The target was a MORN repeat-containing protein from Blastocystis hominis.

Target sequence: MEIYSHASDHLIYHGEFNEKREREGWGIAYDEETGAMLLEGIWKGNKLVEIIRKIEGTIMTEFKRNGNNTTASNRIPLYVGEFVYDESKESFLRNGRGYWIDEGTRIATREVEWKDGVEVSGRDLYDGWHIHSLTHSILLVYFILLLC

Starting minibinder sequence: NSNNPGDTEPEKARKRRLPAQIIKLMQEALQLMAELLAAGGDEEKRARIKAELAKVMKEILSKEAQL

Predicted structure:
Amino acid sequence: MEIYSHASDHLIYHGEFNEKREREGWGIAYDEETGAMLLEGIWKGNKLVEIIRKIEGTIMTEFKRNGNNTTASNRIPLYVGEFVYDESKESFLRNGRGYWIDEGTRIATREVEWKDGVEVSGRDLYDGWHIHSLTHSILLVYFILLLC
Amino acid sequence: NSNNPGDTEPEKARKRRLPAQIIKLMQEALQLMAELLAAGGDEEKRARIKAELAKVMKEILSKEAQL
């Protein structure tokens, strides 16, 4: 079921509704002015209560579920990357390059290449050898700083 | 690499997070180093920054040893 803008005739919502014709459950929101996809989320009584995926141009950010993630303090990104939208499945698929995010630090830790939601290849961004090398370098700078 | 064949699955999970944690601590250390350079001749401020920087550096080394 869908809602269109009176001003622009763009689609602004595609998803589920309750018996009162309020947005309720899963849906996709669109920019009223441009028609661009903005997010995939969960609504309750016309209020957005969870963001599952946020769309910014060609980049999709996927968030941790069940965290009440509509405020900045509650949005925990787990993945950011390129995507495609499959209209027949009504699904966002990872497609192209993306990155897994460590939720505790917000540091990207793994780069992955995807084709239509299937992992093609991937690599860890920081292995133990890299970390040992970086630790040696920062320790050298630290000691030099202390001498000054 | 830091993967020990005898590690349990929880231990492997903890070790997988260590690189991200270390990188975050390194960012904090670099920020403190920049603050130290900006403090100039304020010896009380410099002492506070040096103390915090030493704590961060110790934590980096401790986590690196767990790799």

Nothing here was measured in an experiment; the structures and binding effects are all computational predictions.

## Trial 1: Position 33

Mutating the binder from M to F at position 33 left predicted binding about the same. The methionine had rested against target Y142 and L145, and the ring also reached I138 and V141. The wider hydrophobic contact brought no clear benefit, so the starting design remained the incumbent.

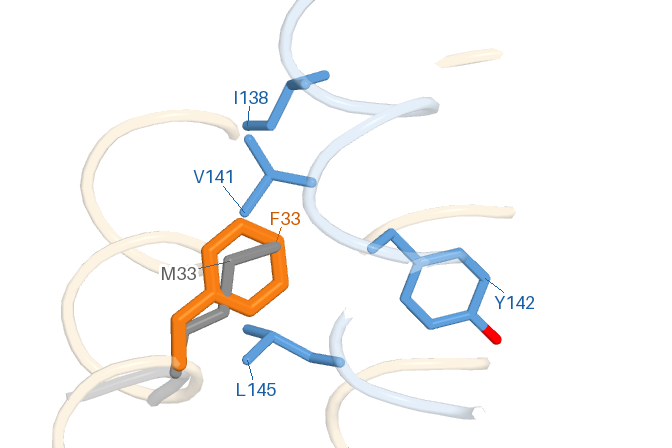
M to F at position 33, with the old side chain gray, the new one orange, and target I138, V141, Y142 and L145 blue. Only one of the repeated predictions is pictured each time, with dashes for its possible hydrogen bonds; a bond that most other predictions lack is treated as absent in the text.

## Trial 2: Positions 26 and 57

With M to I at both positions 26 and 57, the modelled interaction was essentially unchanged. Position 26 kept target L134 and I138 but lost T135, while position 57 kept Y142 but lost I138 and L139. Binder M33 gained target V141, perhaps offsetting isoleucine's shorter reach. Neither mutation was kept.

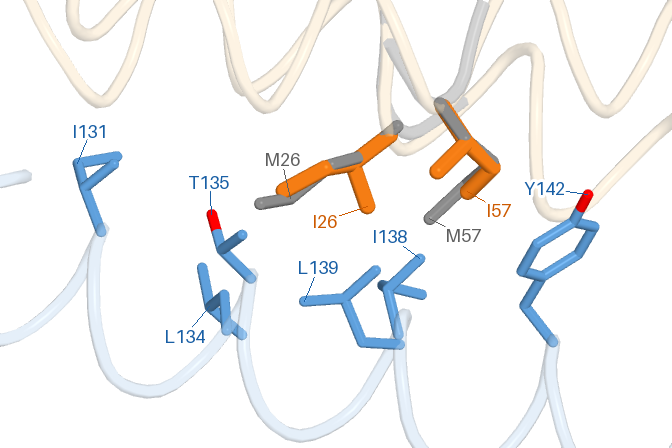
M to I at positions 26 and 57, with target I131, L134, T135, I138, L139 and Y142.

## Trial 3: Positions 50 and 64

Together, K to P at position 50 and E to P at position 64 were predicted to strengthen binding, and both entered the incumbent. Position 50 had no lasting target contact before or after. Position 64 gave up target H132 and T135, including a hydrogen bond to H132, and binder L67 also left H132.

Meanwhile, binder R16 gained a hydrogen bond to target T109, while approaching the like-charged R110. Proline tends to disrupt helices, so changes in the second helix may have shifted how the binder sat, but neither mutation could be credited alone.

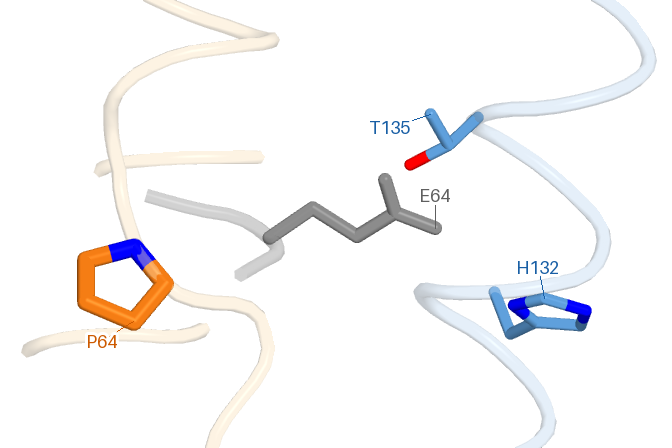
E to P at position 64, with target H132 and T135.

## Trial 4: Positions 23 and 33

A variant with I to W at position 23 and M to Y at position 33 was predicted to bind far more weakly than the incumbent, and could not be placed reliably on the target. Binder I23 had nestled against target I107, Y126 and I131, and M33 against Y142 and L145. Either larger ring might have fitted poorly.

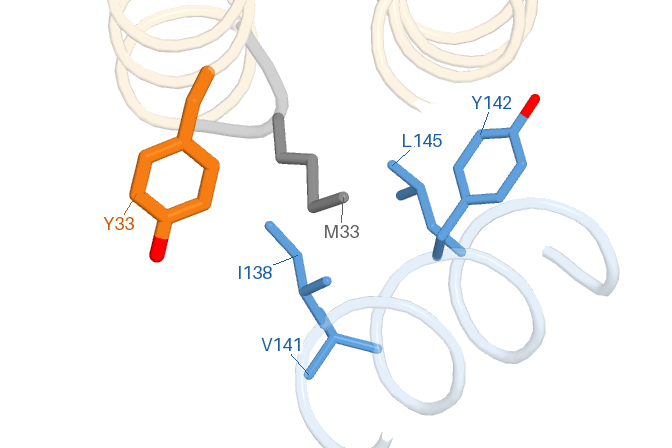
M to Y at position 33, overlaid on the incumbent's pose, with target I138, V141, Y142 and L145.

## Trial 5: Positions 16 and 60

The modelled interaction got much weaker with R to H at position 16 and I to Q at position 60, and the binder's placement became uncertain. R16 had formed a salt bridge with target D124 and a hydrogen bond with T109, whereas I60 only grazed target I138. Shorter, mostly neutral histidine might not have sustained arginine's bonds, though its effect was not isolated.

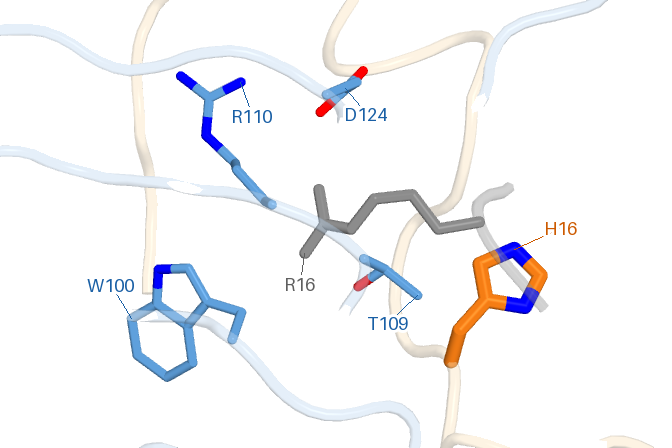
R to H at position 16, overlaid on the incumbent's pose, with target W100, T109, R110 and D124.

## Trial 6: Positions 26 and 27

Pairing M to Y at position 26 with Q to L at position 27 was predicted to weaken binding greatly. Flexible M26 had lain along target L134, T135 and I138, while Q27 just brushed target I107. A rigid ring may have suited that helix surface poorly, but no dependable complex emerged to show which mutation mattered.

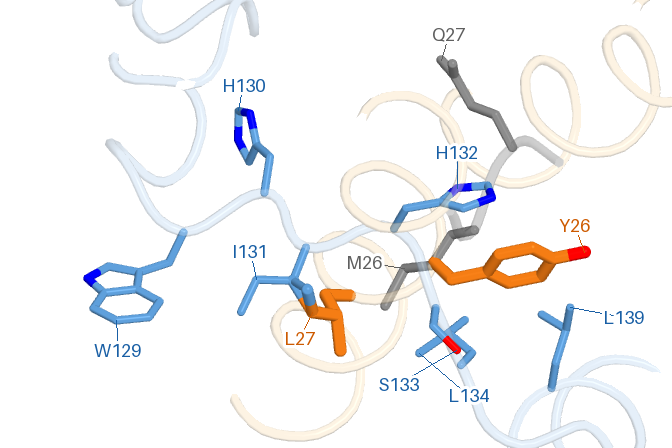
M to Y at position 26 and Q to L at position 27, with target W129 through L134 and L139.

## Trial 7: Position 61

L to F at position 61 made the modelled interaction much weaker. The ring retained leucine's contact with target L139 and added T135, while binder A20 lost target I107. Extra bulk may have nudged the binder aside, although these modest changes hardly explained so large a drop.

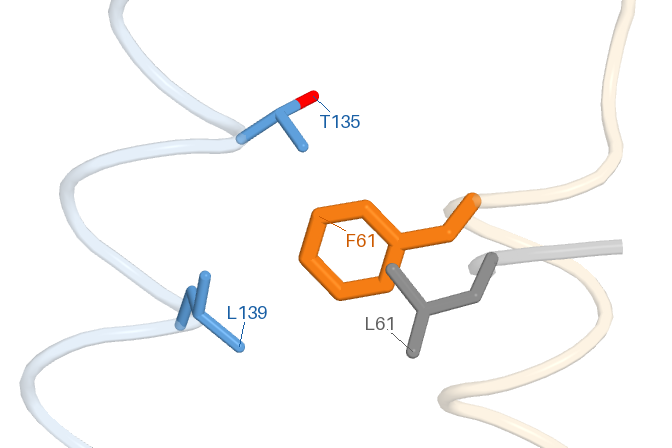
L to F at position 61, with target T135 and L139.

## Trial 8: Positions 27 and 60

With Q to I at position 27 and I to F at position 60, the design was predicted to bind far more weakly. The original residues had only skimmed target I107 and I138, respectively, and the variant had no well-defined placement. The contacts left the loss unexplained.

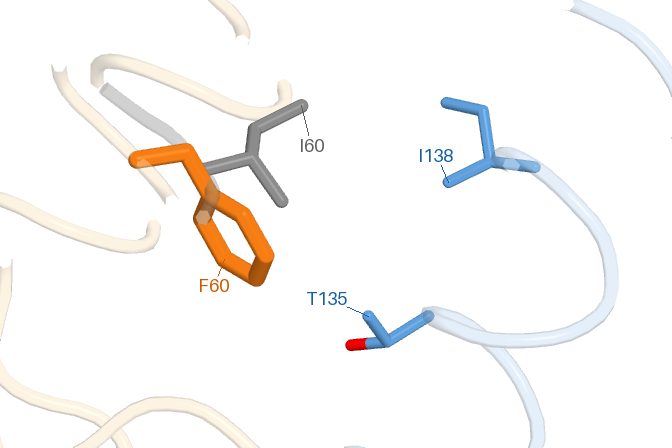
I to F at position 60, overlaid on the incumbent's pose, with target T135 and I138.

## Trial 9: Isoleucine at position 9

E to I at position 9 was predicted to weaken binding sharply. In the incumbent, E9 lay against target W100; with isoleucine, the binder's position was unresolved. A branched hydrophobic side chain was apparently no substitute for glutamate, even beside an aromatic ring.

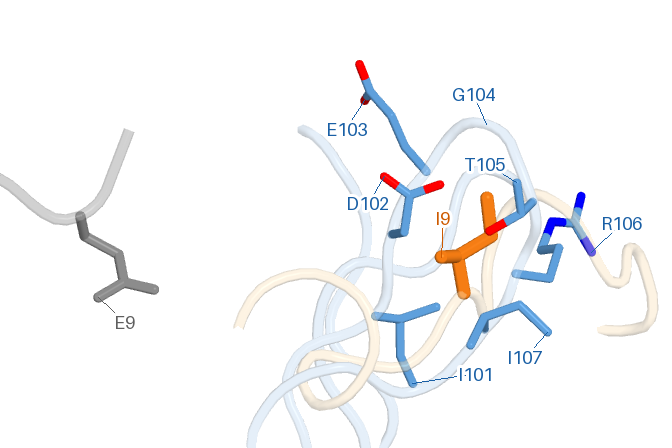
E to I at position 9, overlaid on the incumbent's pose, with target I101 through I107.

## Trial 10: Glutamine at position 9

The modelled interaction got far weaker with E to Q at position 9. Glutamine preserved the approximate shape of the residue beside target W100, yet yielded no trustworthy complex. Both substitutions here removed a negative charge, suggesting that it mattered, though the W100 contact did not reveal why.

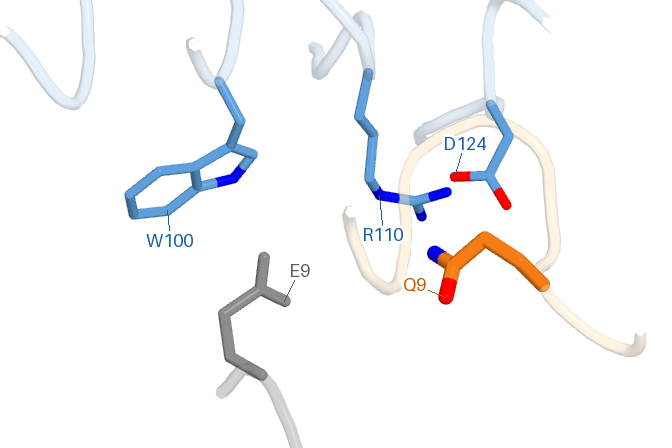
E to Q at position 9, overlaid on the incumbent's pose, with target W100, R110 and D124.

## Trial 11: Position 27

Carrying Q to V at position 27, the binder was predicted to bind more weakly. Glutamine's faint contact with target I107 disappeared, and binder A20 lost I107 too. Every hydrophobic replacement tried at 27 had accompanied a loss, hinting at a preference for glutamine, but only valine was tested alone.

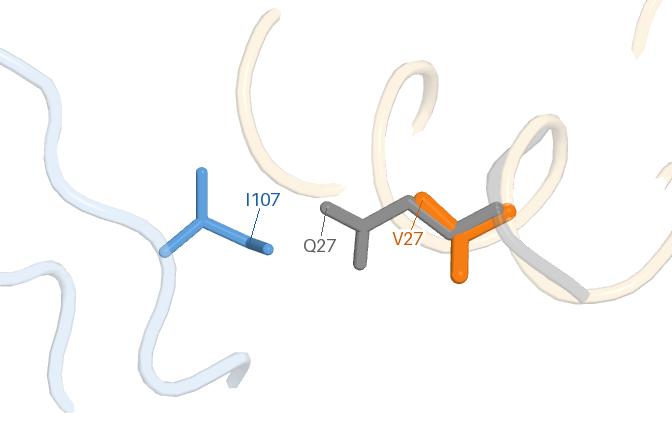
Q to V at position 27, with target I107.

## Trial 12: Position 20

A to E at position 20 was predicted to weaken binding severely, leaving the complex's arrangement in doubt. The small alanine had sat against target D102 and I107. Glutamate probably crowded that spot and brought a negative charge too near D102.

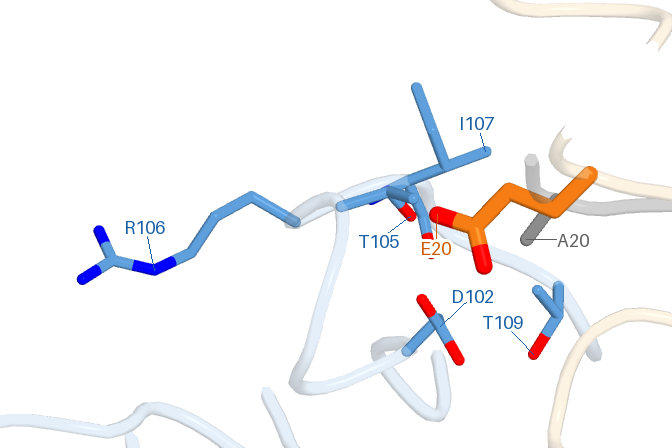
A to E at position 20, overlaid on the incumbent's pose, with target D102, T105, R106, I107 and T109.

## Trial 13: Position 19

With P to Y at position 19, the design was predicted to bind more tightly and became the incumbent. Proline had touched only target I131. Tyrosine kept that contact, spread across the neighbouring Y126, D127 and G128, and hydrogen-bonded to the G128 backbone. A broad ring with a polar tip seemed to suit this partly polar patch, outweighing binder R16's loss of its hydrogen bond to target T109 and its packing against R110.

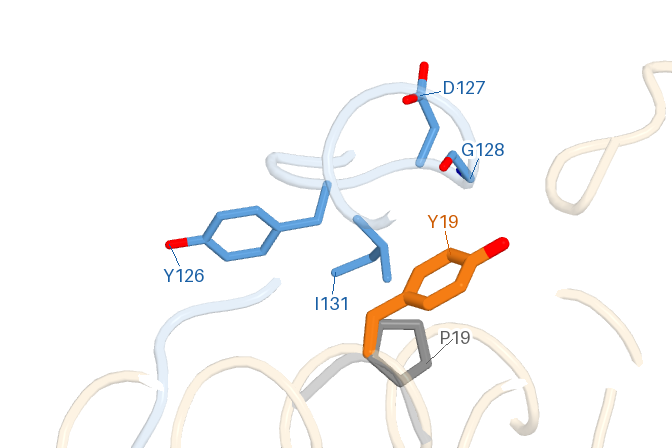
P to Y at position 19, with target Y126, D127, G128 and I131.

## Trial 14: Positions 2 and 16

Combining S to E at position 2 with R to L at position 16 made the modelled interaction far weaker, with no credible placement. S2 had lightly touched target G128, and R16 had paired with target D124. Leucine could not form that salt bridge, a plausible cause, although the new glutamate might also have contributed.

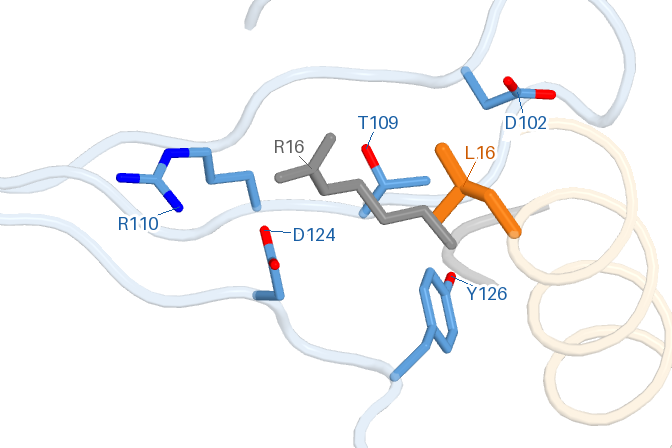
R to L at position 16, with target D102, T109, R110, D124 and Y126.

## Trial 15: Position 53

L to D at position 53 was predicted to weaken binding greatly. Leucine had leaned on target Y142, and the variant could not be positioned with any certainty. Short, charged aspartate was probably a poor partner for that ring and may also have destabilized the binder's helix.

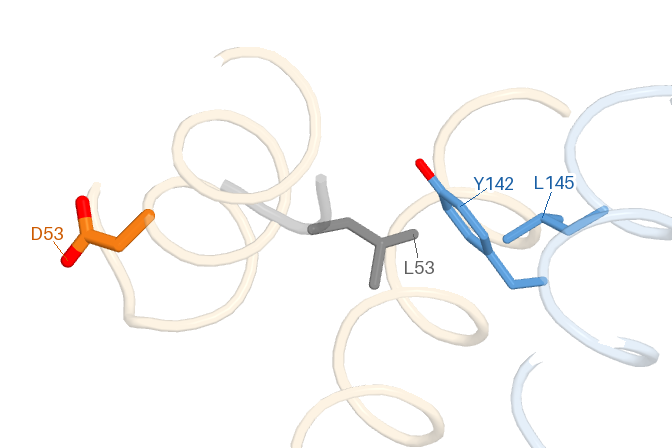
L to D at position 53, overlaid on the incumbent's pose, with target Y142 and L145.

## Trial 16: Positions 19 and 33

After Y to K at position 19 and M to F at position 33, the modelled interaction got much weaker. Lysine touched target Y126 and I131 and hydrogen-bonded to the Y126 backbone, but lost D127 and G128. F33 again added target I138 and V141, and binder N3 gained a hydrogen bond to target D124. Since F33 had been neutral in the starting design, losing tyrosine was the likelier cause.

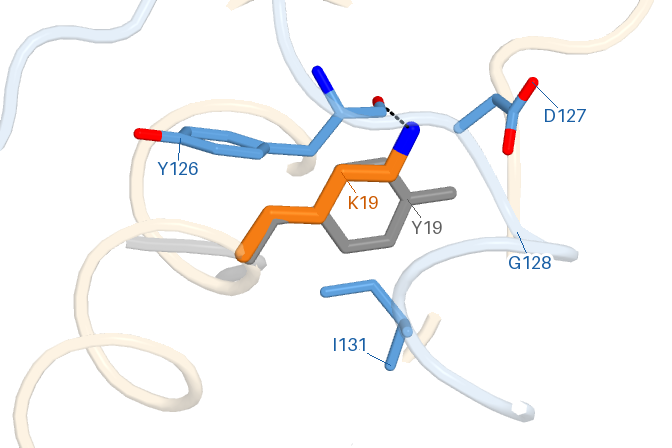
Y to K at position 19, with target Y126, D127, G128 and I131.

## Trial 17: Position 22

The variant with I to Y at position 22 was predicted to bind far more weakly. Position 22 still touched target I131 and added hydrogen bonds to I131 and T135, while binder S2 and K15 reached target Y126. However, binder Y19 lost target D127 and G128, including its hydrogen bond. The new ring may have displaced more valuable interactions than it created.

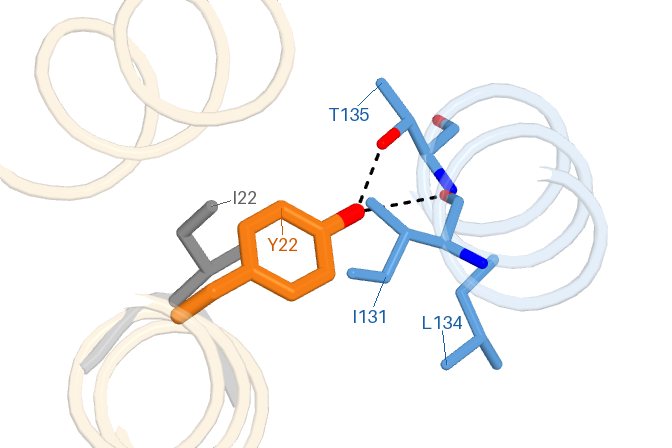
I to Y at position 22, with target I131, L134 and T135.

## Trial 18: Positions 17 and 37

R to E at position 17 plus L to K at position 37 was predicted to weaken binding sharply, and no reliable arrangement emerged. R17 had made marginal contact with target D102, and L37 had rested on target L145. Repulsion from D102 or a charge beside hydrophobic L145 could each have been responsible.

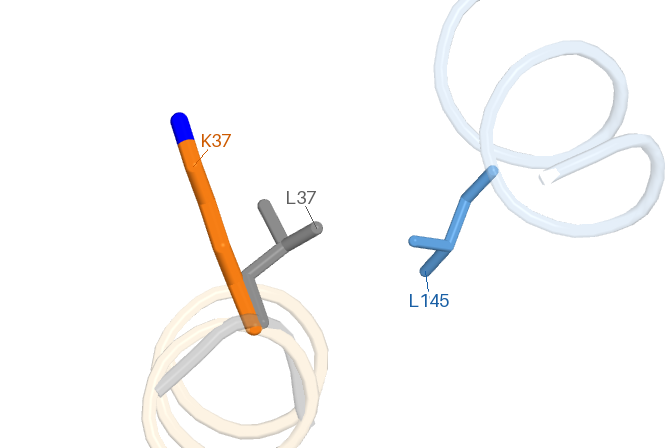
L to K at position 37, overlaid on the incumbent's pose, with target L145.

## What the predictions favored

The best design came from trial 13 and was predicted to bind far more tightly than the start. It carried P to Y at position 19, K to P at position 50 and E to P at position 64.

Final sequence: NSNNPGDTEPEKARKRRLYAQIIKLMQEALQLMAELLAAGGDEEKRARIPAELAKVMKEILSKPAQL

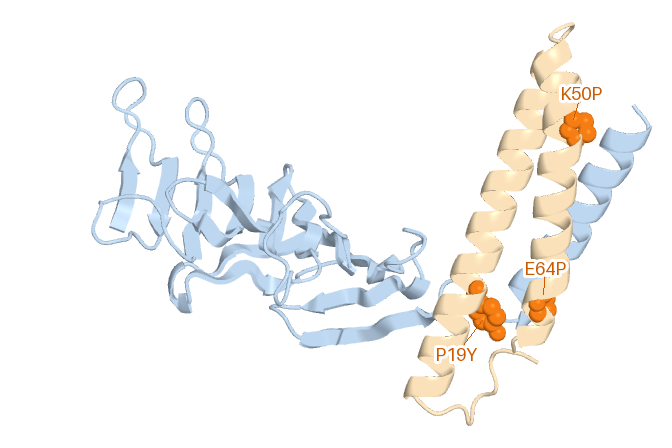
The final complex, with the target pale blue, the binder pale orange, and side chains differing from the start as orange spheres.

The predictions favored a hydrophobic face along the target helix from I131 to L145, supplied by binder I22, I23, M26, L30, M33, L36, L37, L53, M57 and L61. Beside it, they favored tyrosine at 19 reaching target G128 and a small residue at 20 near target D102. They also supported keeping binder E9, Q27 and, less certainly, a positive R16 opposite target D124. The prolines at 50 and 64 helped as a pair without steady target contacts of their own.

Changes to avoid were aromatic rings at binder positions 22 and 61, acidic residues at 20 and 53, and loss of glutamate at 9. Extra contacts alone did not ensure tighter predicted binding.